The target is a bacterial aspartyl/asparaginyl/proline hydroxylase domain-containing protein.

Target sequence: MNKFFYELPLDSYYEPKLMKIIHSKKTDWIKYFNFDATLVFPDILTRDPFYNWLFRNHPFKAGILRLPPHTIYNWHKDSNRGVCVNYLINHNSNNDHCFFRDKQEVAHTITELYYTPGTRFLFNNQEEHMVINLDTTRYLLTVEFIEDKNKLTYRQLLDEIKEEYEPIQKG

Starting minibinder sequence: MLKIKRIYAGTNKKDKSTTLTIELEKGIKIEINEKDGKNKIFLSRNEKEIKKFNVEDDKELQKVFKKVIKEAEELLKQ

Co-folded model of the target and the binder:
Amino acid sequence: MNKFFYELPLDSYYEPKLMKIIHSKKTDWIKYFNFDATLVFPDILTRDPFYNWLFRNHPFKAGILRLPPHTIYNWHKDSNRGVCVNYLINHNSNNDHCFFRDKQEVAHTITELYYTPGTRFLFNNQEEHMVINLDTTRYLLTVEFIEDKNKLTYRQLLDEIKEEYEPIQKG
Amino acid sequence: MLKIKRIYAGTNKKDKSTTLTIELEKGIKIEINEKDGKNKIFLSRNEKEIKKFNVEDDKELQKVFKKVIKEAEELLKQ
């Protein structure tokens, strides 16, 4: 188990309203330096049992991040978020790549997060990461908890999720 | 369209730089090296460097990367 991300042990996620948002001409995309973003009302997400549980324990804002073709979101740590939950809406395994690194580790290895269809990931925003996006537009559903990096960490939320969603041993 | 064979990243342990490599068909490679916050992009074919780009900041990185992609697409047509 690495310290960068964790594939959540959940049923495959599908929410057609997300595709509706990304294709609608009415969607308001706010342009930032490395990506575009639009808000997603939490009530769209909280009909799913996991997002409902998550919101009840740690309230959040949600959004879709849009990376245009041929974009690099270079190596960085998030300034505010300690942890988030990520879902790649329009998965394309050869088009977009997300890498993590820790230059302080002796091995100096690079770890890639491989999104697969329907999977949701717990994501450590306080480890250095980058995204490269090639020929198609990348759409990522993500959350920003009200609790920032000083109040909610990757390890804290990982432990809470494992306690709630991991199989109970016979005993 | 880039005809991608594989994408990977690695770290040079000696100088702690990171290189992201995009391998395309026809022996074409794009390499993005980051060291101490500075980026360089190399375009090569069959291990021979075609062009090197020095990049000052992230805004210039986007512009240069788009230029490199265009050049790589032209090479794929040959």
């Amino acid at each position: 188990m690495n310290k960068f991300f964790y594939e959540l042990p959940l049923d495959s996620y599908y929410e057609p309203k997300l595709m509706k948002i990304i294709h609608s001409k009415k969607t308001d995309w706010i342009k930032y330096f490395n990506f575009d973003a639009t808000l997603v009302f939490p009530d769209i997400l909280t009909r799913d049992p996991f997002y409902n549980w998550l919101f009840r324990n740690h309230p959040f804002k949600a959004g879709i991040l849009r990376l245009p073709p041929h974009t690099i979101y270079n190596w960085h740590k998030d300034s505010n978020r300690g942890v988030c939950v990520n879902y790649l809406i329009n998965h394309n395994s050869n088009n977009d790549h997300c890498f993590f690194r820790d230059k302080q580790e002796v091995a100096h290895t690079i770890t890639e997060l491989y999104y697969t269809p329907g999977t949701r990931f717990l994501f450590n925003n306080q480890e250095e990461h980058m995204v490269i996006n090639l020929d198609t537009t990348r759409y990522l559903l993500t959350v920003e908890f009200i609790e920032d990096k000083n109040k909610l960490t990757y390890r804290q939320l990982l432990d809470e999720i494992k306690e709630e969603y991991e199989p109970i041993q016979k005993g | 369209m880039l005809k991608i064979k594989r994408i990977y990243a690695g770290t040079n342990k000696k100088d702690k730089s990171t290189t992201l490599t995009i391998e395309l068909e026809k022996g074409i490679k794009i390499e993005i090296n980051e060291k101490d916050g500075k980026n360089k992009i190399f375009l090569s074919r069959n291990e021979k460097e075609i062009k090197k780009f020095n990049v000052e900041d992230d805004k210039e990185l986007q512009k240069v990367f788009k230029k490199v992609i265009k050049e790589a697409e032209e090479l794929l047509k040959q």

Every structure and outcome here comes from computed predictions of the interface rather than from measurement.

## Trial 1: Positions 58 and 61

Q: The starting binder is the first incumbent, or best design so far. What does p.Asp58Phe + p.Leu61Asn, in its helix, do?

A: Predicted affinity is much lower. Binder Leu61 rests against target Ile72 and Asn74, which the polar asparagine hardly reaches. Position 58 meets target Phe33 before and after. Lost hydrophobic packing at 61 is the likelier cause, though the edits are not tested separately.

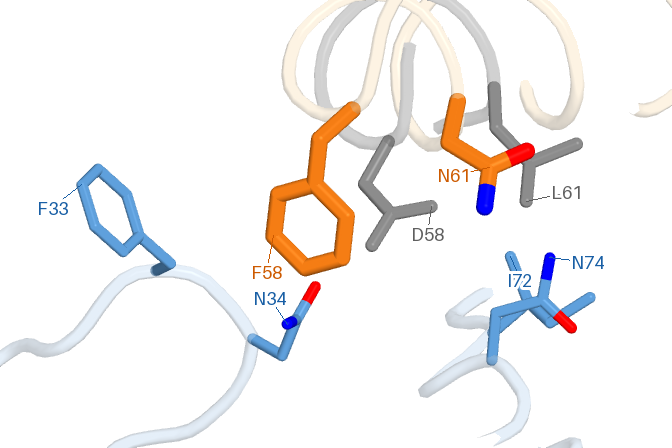
The edits p.Asp58Phe + p.Leu61Asn, with old side chains gray, new ones orange, and target Phe33, Ile72 and Asn74 blue. The close-ups each come from a single predicted structure, whose polar contacts are dashed; the text goes by what most predictions agree on, which may be fewer bonds.

## Trial 2: Positions 8, 11 and 65

Q: How does p.Tyr8Phe + p.Thr11Gln + p.Phe65Lys fare?

A: It brings a large predicted loss, and the binder can no longer be placed reliably. In the incumbent, helix residue Phe65 covers target His70, Ile72, Ile132 and Leu134. On the binder's first strand, Thr11 hydrogen-bonds to the backbone of target His108, while Tyr8 only grazes target Phe99. Putting charged lysine on the largely hydrophobic patch is probably the main cost.

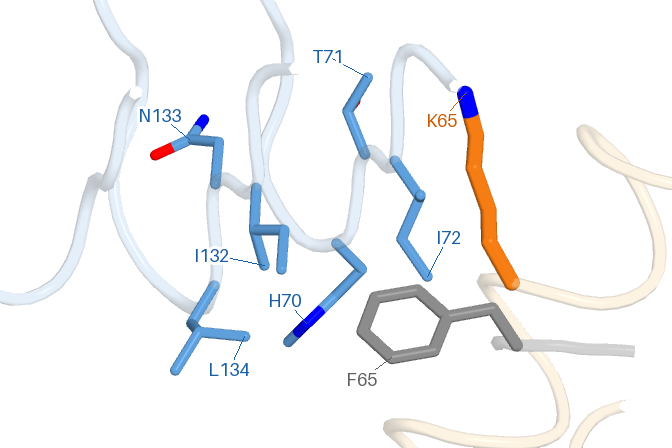
The edit p.Phe65Lys beside target His70, Ile72, Ile132 and Leu134.

## Trial 3: Positions 9, 13 and 75

Q: What follows from p.Ala9Leu + p.Lys13Glu + p.Leu75Glu?

A: The combination is computed to be unfavorable. Leucine at strand position 9 keeps alanine's contacts with target Phe99 and Ile110 and adds Trp75. However, binder Ile7 leaves target Phe99 and binder Thr11 loses its backbone hydrogen bond, suggesting that the bulk displaces the strand. Loop position 13 also lets go of target His108; binder position 75 stays off the interface.

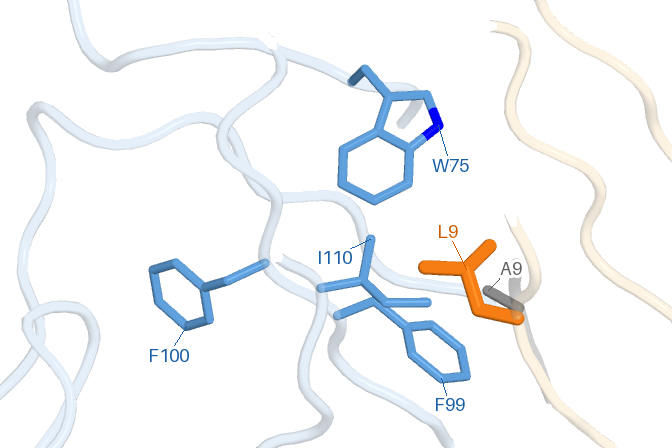
The edit p.Ala9Leu beside target Trp75, Phe99 and Ile110.

## Trial 4: Positions 9, 20 and 54

Q: How does p.Ala9Pro + p.Leu20Ile + p.Asn54Glu compare with the incumbent?

A: Predicted affinity is higher, and all three edits enter the new incumbent. Binder Pro9 still meets target Phe99 and Ile110, and binder Ile20 still meets target Phe99 and Ile132. Position 54 makes no lasting contact. Proline restricts the backbone and beta-branched isoleucine suits a strand, so they may steady the existing hydrophobic face, but no single edit can be credited.

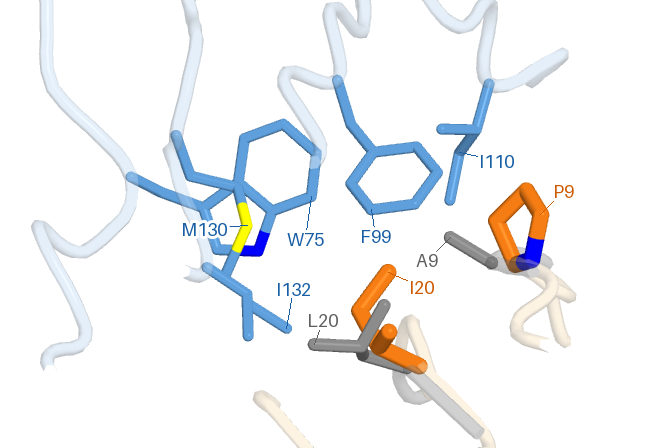
The edits p.Ala9Pro + p.Leu20Ile near target Phe99, Ile110 and Ile132.

## Trial 5: Positions 20 and 36

Q: What is the effect of p.Ile20Leu + p.Asp36Trp?

A: The result is a predicted loss. Leucine, back on the binder's second strand, keeps target Phe99 but trades Ile132 for Met130. In a binder loop, Asp36 brushes target Lys103, whereas tryptophan finds no steady partner. Either the altered fit at 20 or the removal of a negative charge near that lysine could be responsible.

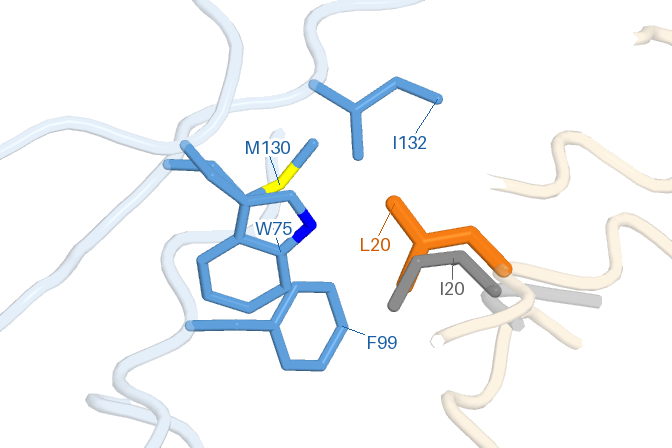
The edit p.Ile20Leu with target Phe99, Met130 and Ile132.

## Trial 6: Positions 34, 58 and 69

Q: What happens with p.Glu34Gln + p.Asp58Val + p.Ile69Lys?

A: Predicted affinity is far lower. Glu34, on the binder's third strand, forms salt bridges with target Arg101 and Lys103. Neutral glutamine stays against target Trp75 but replaces those bridges with a hydrogen bond to Arg101. In the helix, Val58 gives up target Phe33 and Asn74, while Lys69 still touches target His70. Lost charge pairing plausibly contributes.

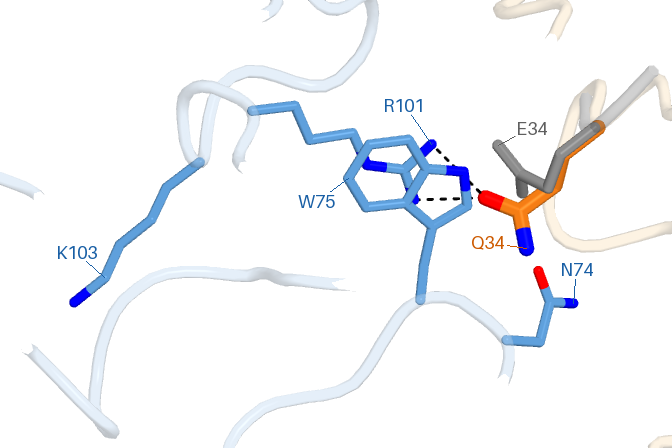
The edit p.Glu34Gln with target Trp75, Arg101 and Lys103.

## Trial 7: Positions 39, 65 and 73

Q: Where does p.Asn39Arg + p.Phe65Arg + p.Glu73Tyr lead?

A: It is computed to be strongly unfavorable, with no dependable binding arrangement. In the incumbent, strand residue Asn39 hydrogen-bonds to target Asn74, and helix residue Glu73 lies near the like-charged target Asp135. New contacts cannot be read, but as in trial 2, a positive charge replaces the Phe65 ring, which suggests that target Ile72 and Ile132 need a nonpolar partner.

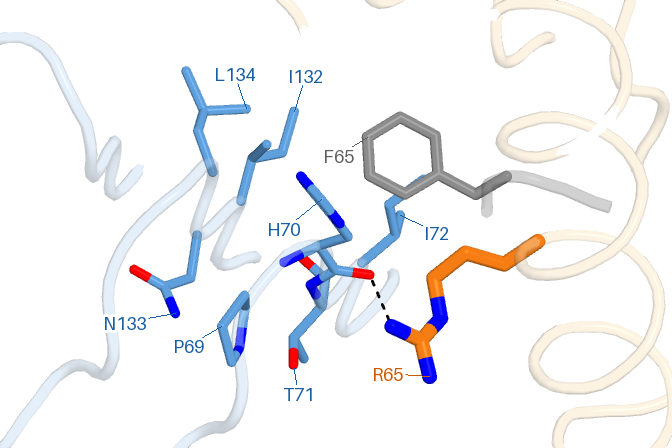
The edit p.Phe65Arg near target His70, Thr71, Ile72 and Ile132.

## Trial 8: Positions 2, 7 and 16

Q: How does the binder respond to p.Leu2Ile + p.Ile7Phe + p.Lys16Ala?

A: Its predicted affinity is lower. Phenylalanine on the first strand extends beyond target His97 to Phe99, Ile132 and Leu134. Loop position 2 keeps its backbone hydrogen bond to target Asp135. Meanwhile, binder Ala16 scarcely reaches target His108, and binder Ile32 loses target Ile72. The ring may disturb packing elsewhere, though the contacts give no clear explanation.

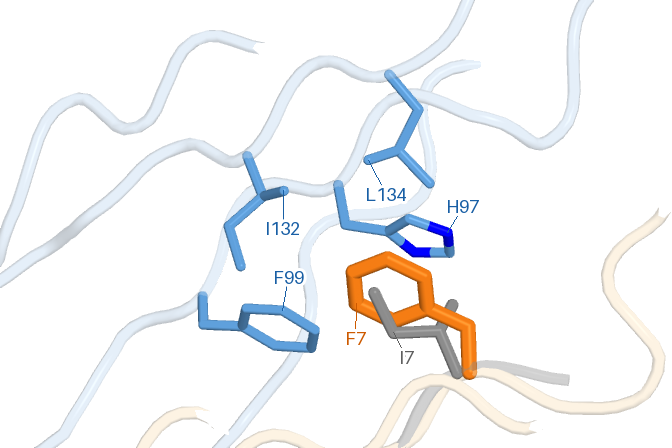
The edit p.Ile7Phe with target His97, Phe99, Ile132 and Leu134.

## Trial 9: Positions 20 and 65

Q: What does p.Ile20Leu + p.Phe65Ile do?

A: The pair gives a predicted loss. Binder Leu20 holds target Phe99 but loses Ile132. Binder Phe65 spans target His70, Thr71, Ile72 and Ile132, whereas isoleucine only skims His70 and Ile72. Position 65 may need the ring's reach as well as its hydrophobicity, although Leu20 also accompanied the loss in trial 5.

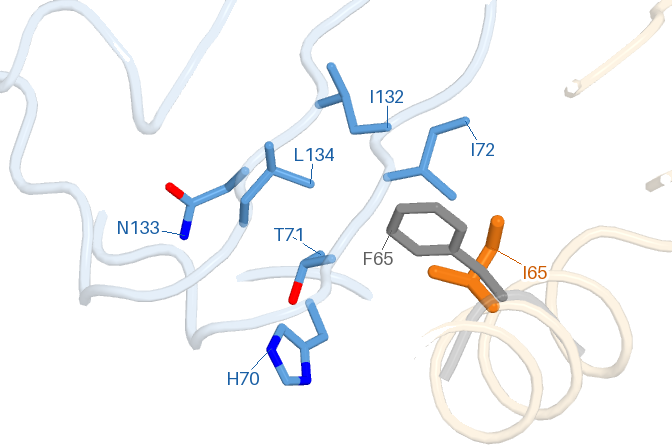
The edit p.Phe65Ile beside target His70, Thr71, Ile72 and Ile132.

## Trial 10: Positions 13 and 73

Q: How does p.Lys13Met + p.Glu73Asp fare?

A: Predicted affinity is about the same, so the incumbent stays. Methionine in the binder loop keeps the contact with target His108 and adds Ala107. The shorter aspartate in the helix no longer sits close to the negative charge of target Asp135. Both changes look helpful, but perhaps lie too near the interface's edge to matter.

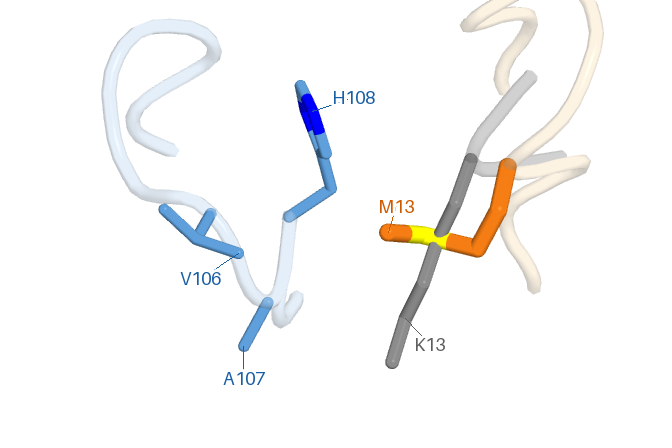
The edit p.Lys13Met near target Val106, Ala107 and His108.

## Trial 11: Positions 18, 58 and 69

Q: What comes of p.Thr18Tyr + p.Asp58Gln + p.Ile69Ser?

A: The set is computed to be roughly neutral and is not kept. On the second strand, tyrosine exchanges threonine's hydrogen bond to target Arg101 for one to His108, and lies against Arg101, Lys103 and Ile110. Binder Gln58 touches target Asn74 without the former hydrogen bond, and binder Ser69 still meets target His70. Binder Glu34 loses its bridge to target Lys103, so added packing may offset lost polar interactions.

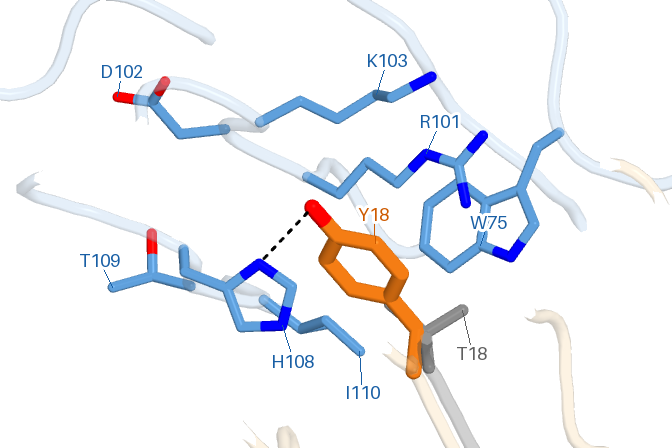
The edit p.Thr18Tyr with target Arg101, Lys103, His108 and Ile110.

## Trial 12: Positions 13, 16 and 62

Q: What is the effect of p.Lys13Tyr + p.Lys16Arg + p.Gln62Tyr?

A: There is little predicted change, and the incumbent remains. Binder Arg16 gains hydrogen bonds to the target backbone at Lys103 and Glu105. Tyrosine at helix position 62 gives up glutamine's bonds to the target backbone at His70 and Ile72, resting on Asn34 and Thr71. Binder Tyr13 merely grazes target Ala107. These changes may cancel.

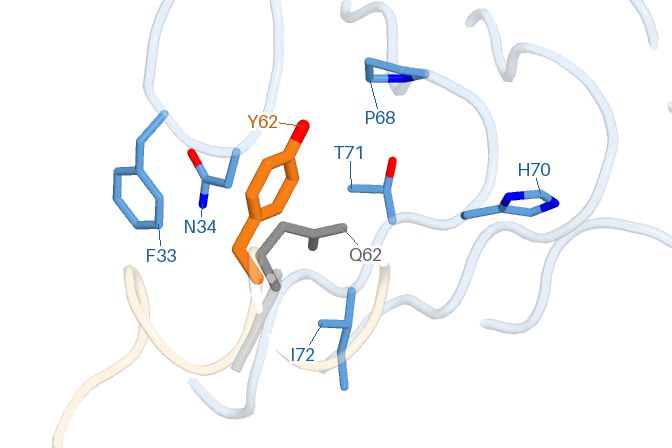
The edit p.Gln62Tyr beside target Asn34, His70, Thr71 and Ile72.

## Trial 13: Positions 1, 34 and 59

Q: How does p.Met1Tyr + p.Glu34Ile + p.Lys59Phe compare?

A: A large predicted loss follows. Binder Ile34 contacts target Asn74, Trp75 and Met130 but cannot pair with Arg101 or Lys103, and binder Asn39 loses its hydrogen bond to target Asn74. The terminal tyrosine hardly reaches target Asp135, while position 59 stays on target Phe33. Extra hydrophobic contact apparently cannot replace the polar interactions.

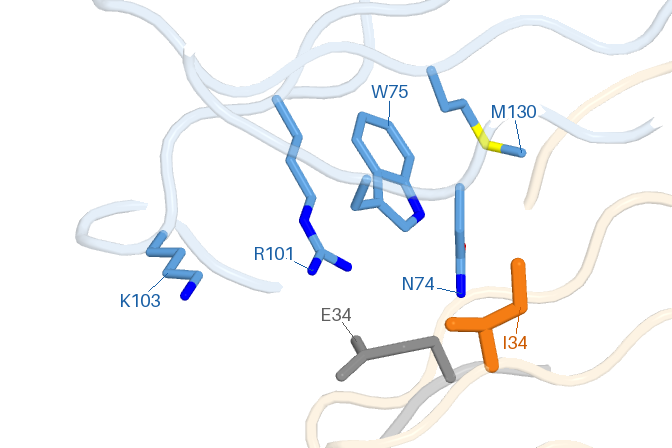
The edit p.Glu34Ile among target Asn74, Trp75, Arg101, Lys103 and Met130.

## Trial 14: Positions 7 and 34

Q: What happens with p.Ile7Ala + p.Glu34Pro?

A: Predicted affinity is much lower. Binder Ala7 still touches target His97, and binder Pro34 still touches target Trp75, but the salt bridges disappear. Proline lacks a backbone amide hydrogen and may also disturb this strand. The feature shared with glutamine and isoleucine at 34, however, is the missing negative charge.

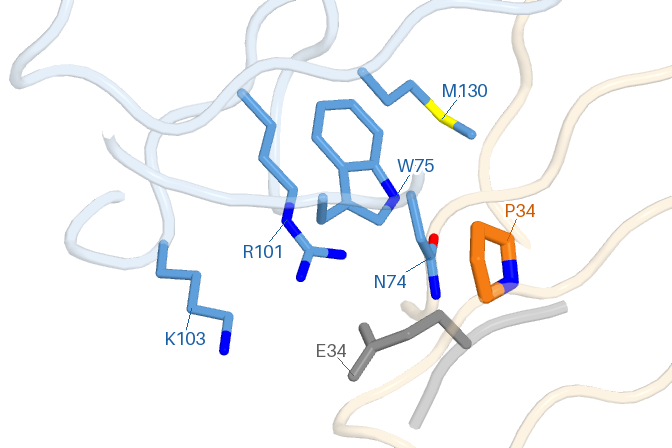
The edit p.Glu34Pro near target Trp75, Arg101 and Lys103.

## Trial 15: Positions 7, 62 and 69

Q: What follows from p.Ile7His + p.Gln62His + p.Ile69Ser?

A: Together they are computed to be unfavorable. The more polar binder His7 loses target His97, and nearby binder Pro9 leaves target Phe99. Histidine at 62 hydrogen-bonds to the target backbone at Phe33 instead of His70 and Ile72, while binder Ser69 bonds to target His70. Because neutral trials included both Ser69 and the loss of Gln62's bonds, suspicion leans toward position 7.

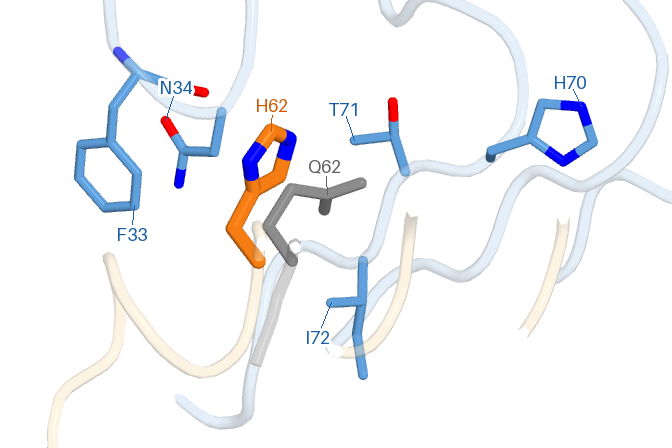
The edit p.Gln62His with target Phe33, Asn34, His70, Thr71 and Ile72.

## Trial 16: Positions 7 and 16

Q: What does p.Ile7Val + p.Lys16Gly do?

A: It yields a predicted gain, and both edits join the incumbent. Valine keeps the contact with target His97 using a smaller, still beta-branched side chain. Glycine on the second strand gives up lysine's contact with target His108, and binder Leu2 settles against target Asp135. Removing a positive charge near target Lys103 might help, but alanine does that too in trial 8. The contacts leave the gain unexplained.

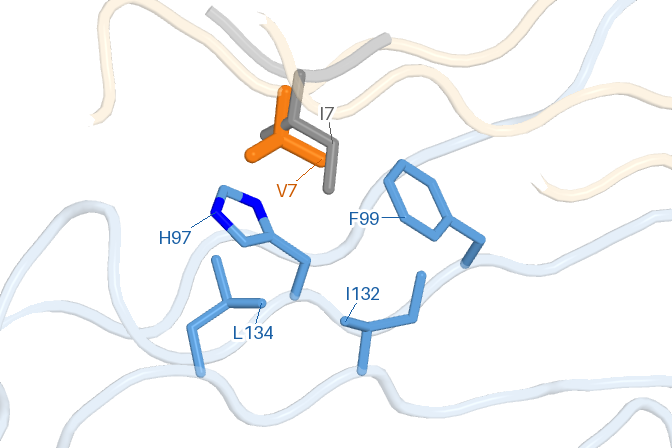
The edit p.Ile7Val beside target His97, Phe99, Ile132 and Leu134.

## Trial 17: Positions 9, 12 and 69

Q: How does p.Pro9Arg + p.Asn12Leu + p.Ile69Met fare?

A: The predicted loss is large. Binder Arg9 retains target Ile110 but loses Phe99. Strand position 12 remains out of contact, and binder Met69 reaches target Leu134 as well as His70. A long, charged side chain at 9 probably suits this hydrophobic site less well than compact proline.

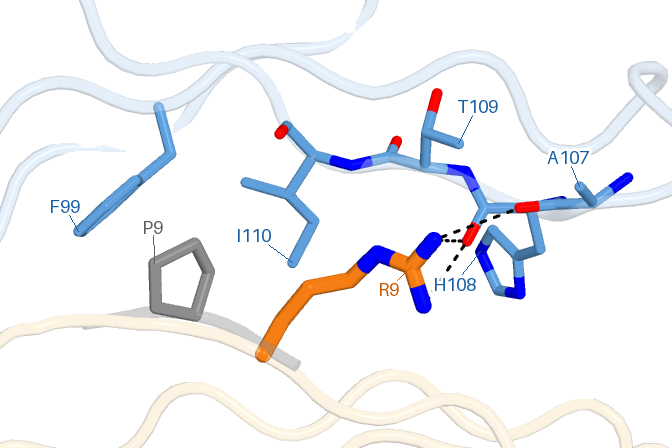
The edit p.Pro9Arg near target Phe99, His108 and Ile110.

## What the predictions favor

The best design comes from trial 16. It carries p.Ile7Val + p.Ala9Pro + p.Lys16Gly + p.Leu20Ile + p.Asn54Glu and has higher predicted affinity than the start.

Final sequence: MLKIKRVYPGTNKKDGSTTITIELEKGIKIEINEKDGKNKIFLSRNEKEIKKFEVEDDKELQKVFKKVIKEAEELLKQ

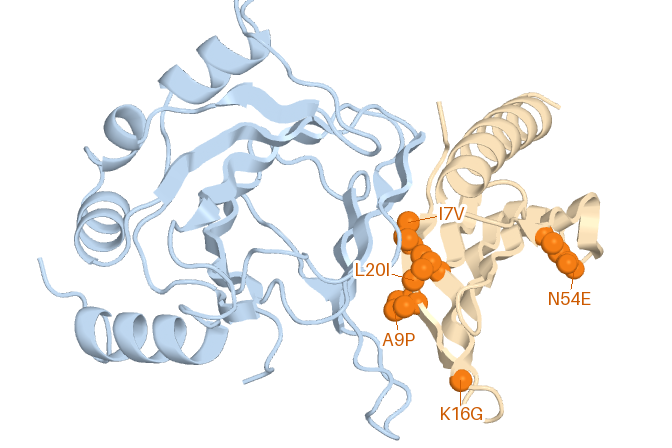
The final complex, with the target pale blue, the binder pale orange, and side chains that differ from the start as orange spheres.

Because every trial combines edits, preferences at single positions are inferences. The best supported are an acidic side chain at binder position 34, facing target Arg101 and Lys103, and an aromatic ring at 65, over target His70, Thr71 and Ile72. Every replacement of Glu34 or Phe65 accompanies a predicted loss. Nearby, binder Leu61 appears to supply useful hydrophobic cover for target Ile72, while binder Asn39 and Asp58 hydrogen-bond to target Asn74.

Along the binder's strands, the predictions favor compact nonpolar residues: valine at 7 against target His97, proline at 9 against target Phe99 and Ile110, and isoleucine at 20 against target Phe99, Met130 and Ile132. Binder positions 13, 16 and 18 appear more tolerant.

The predictions argue against removing the charge at 34, placing a positive charge at 9 or 65, shortening the hydrophobic reach of 61 or 65, and enlarging 7 or 9 simply to touch more of the target.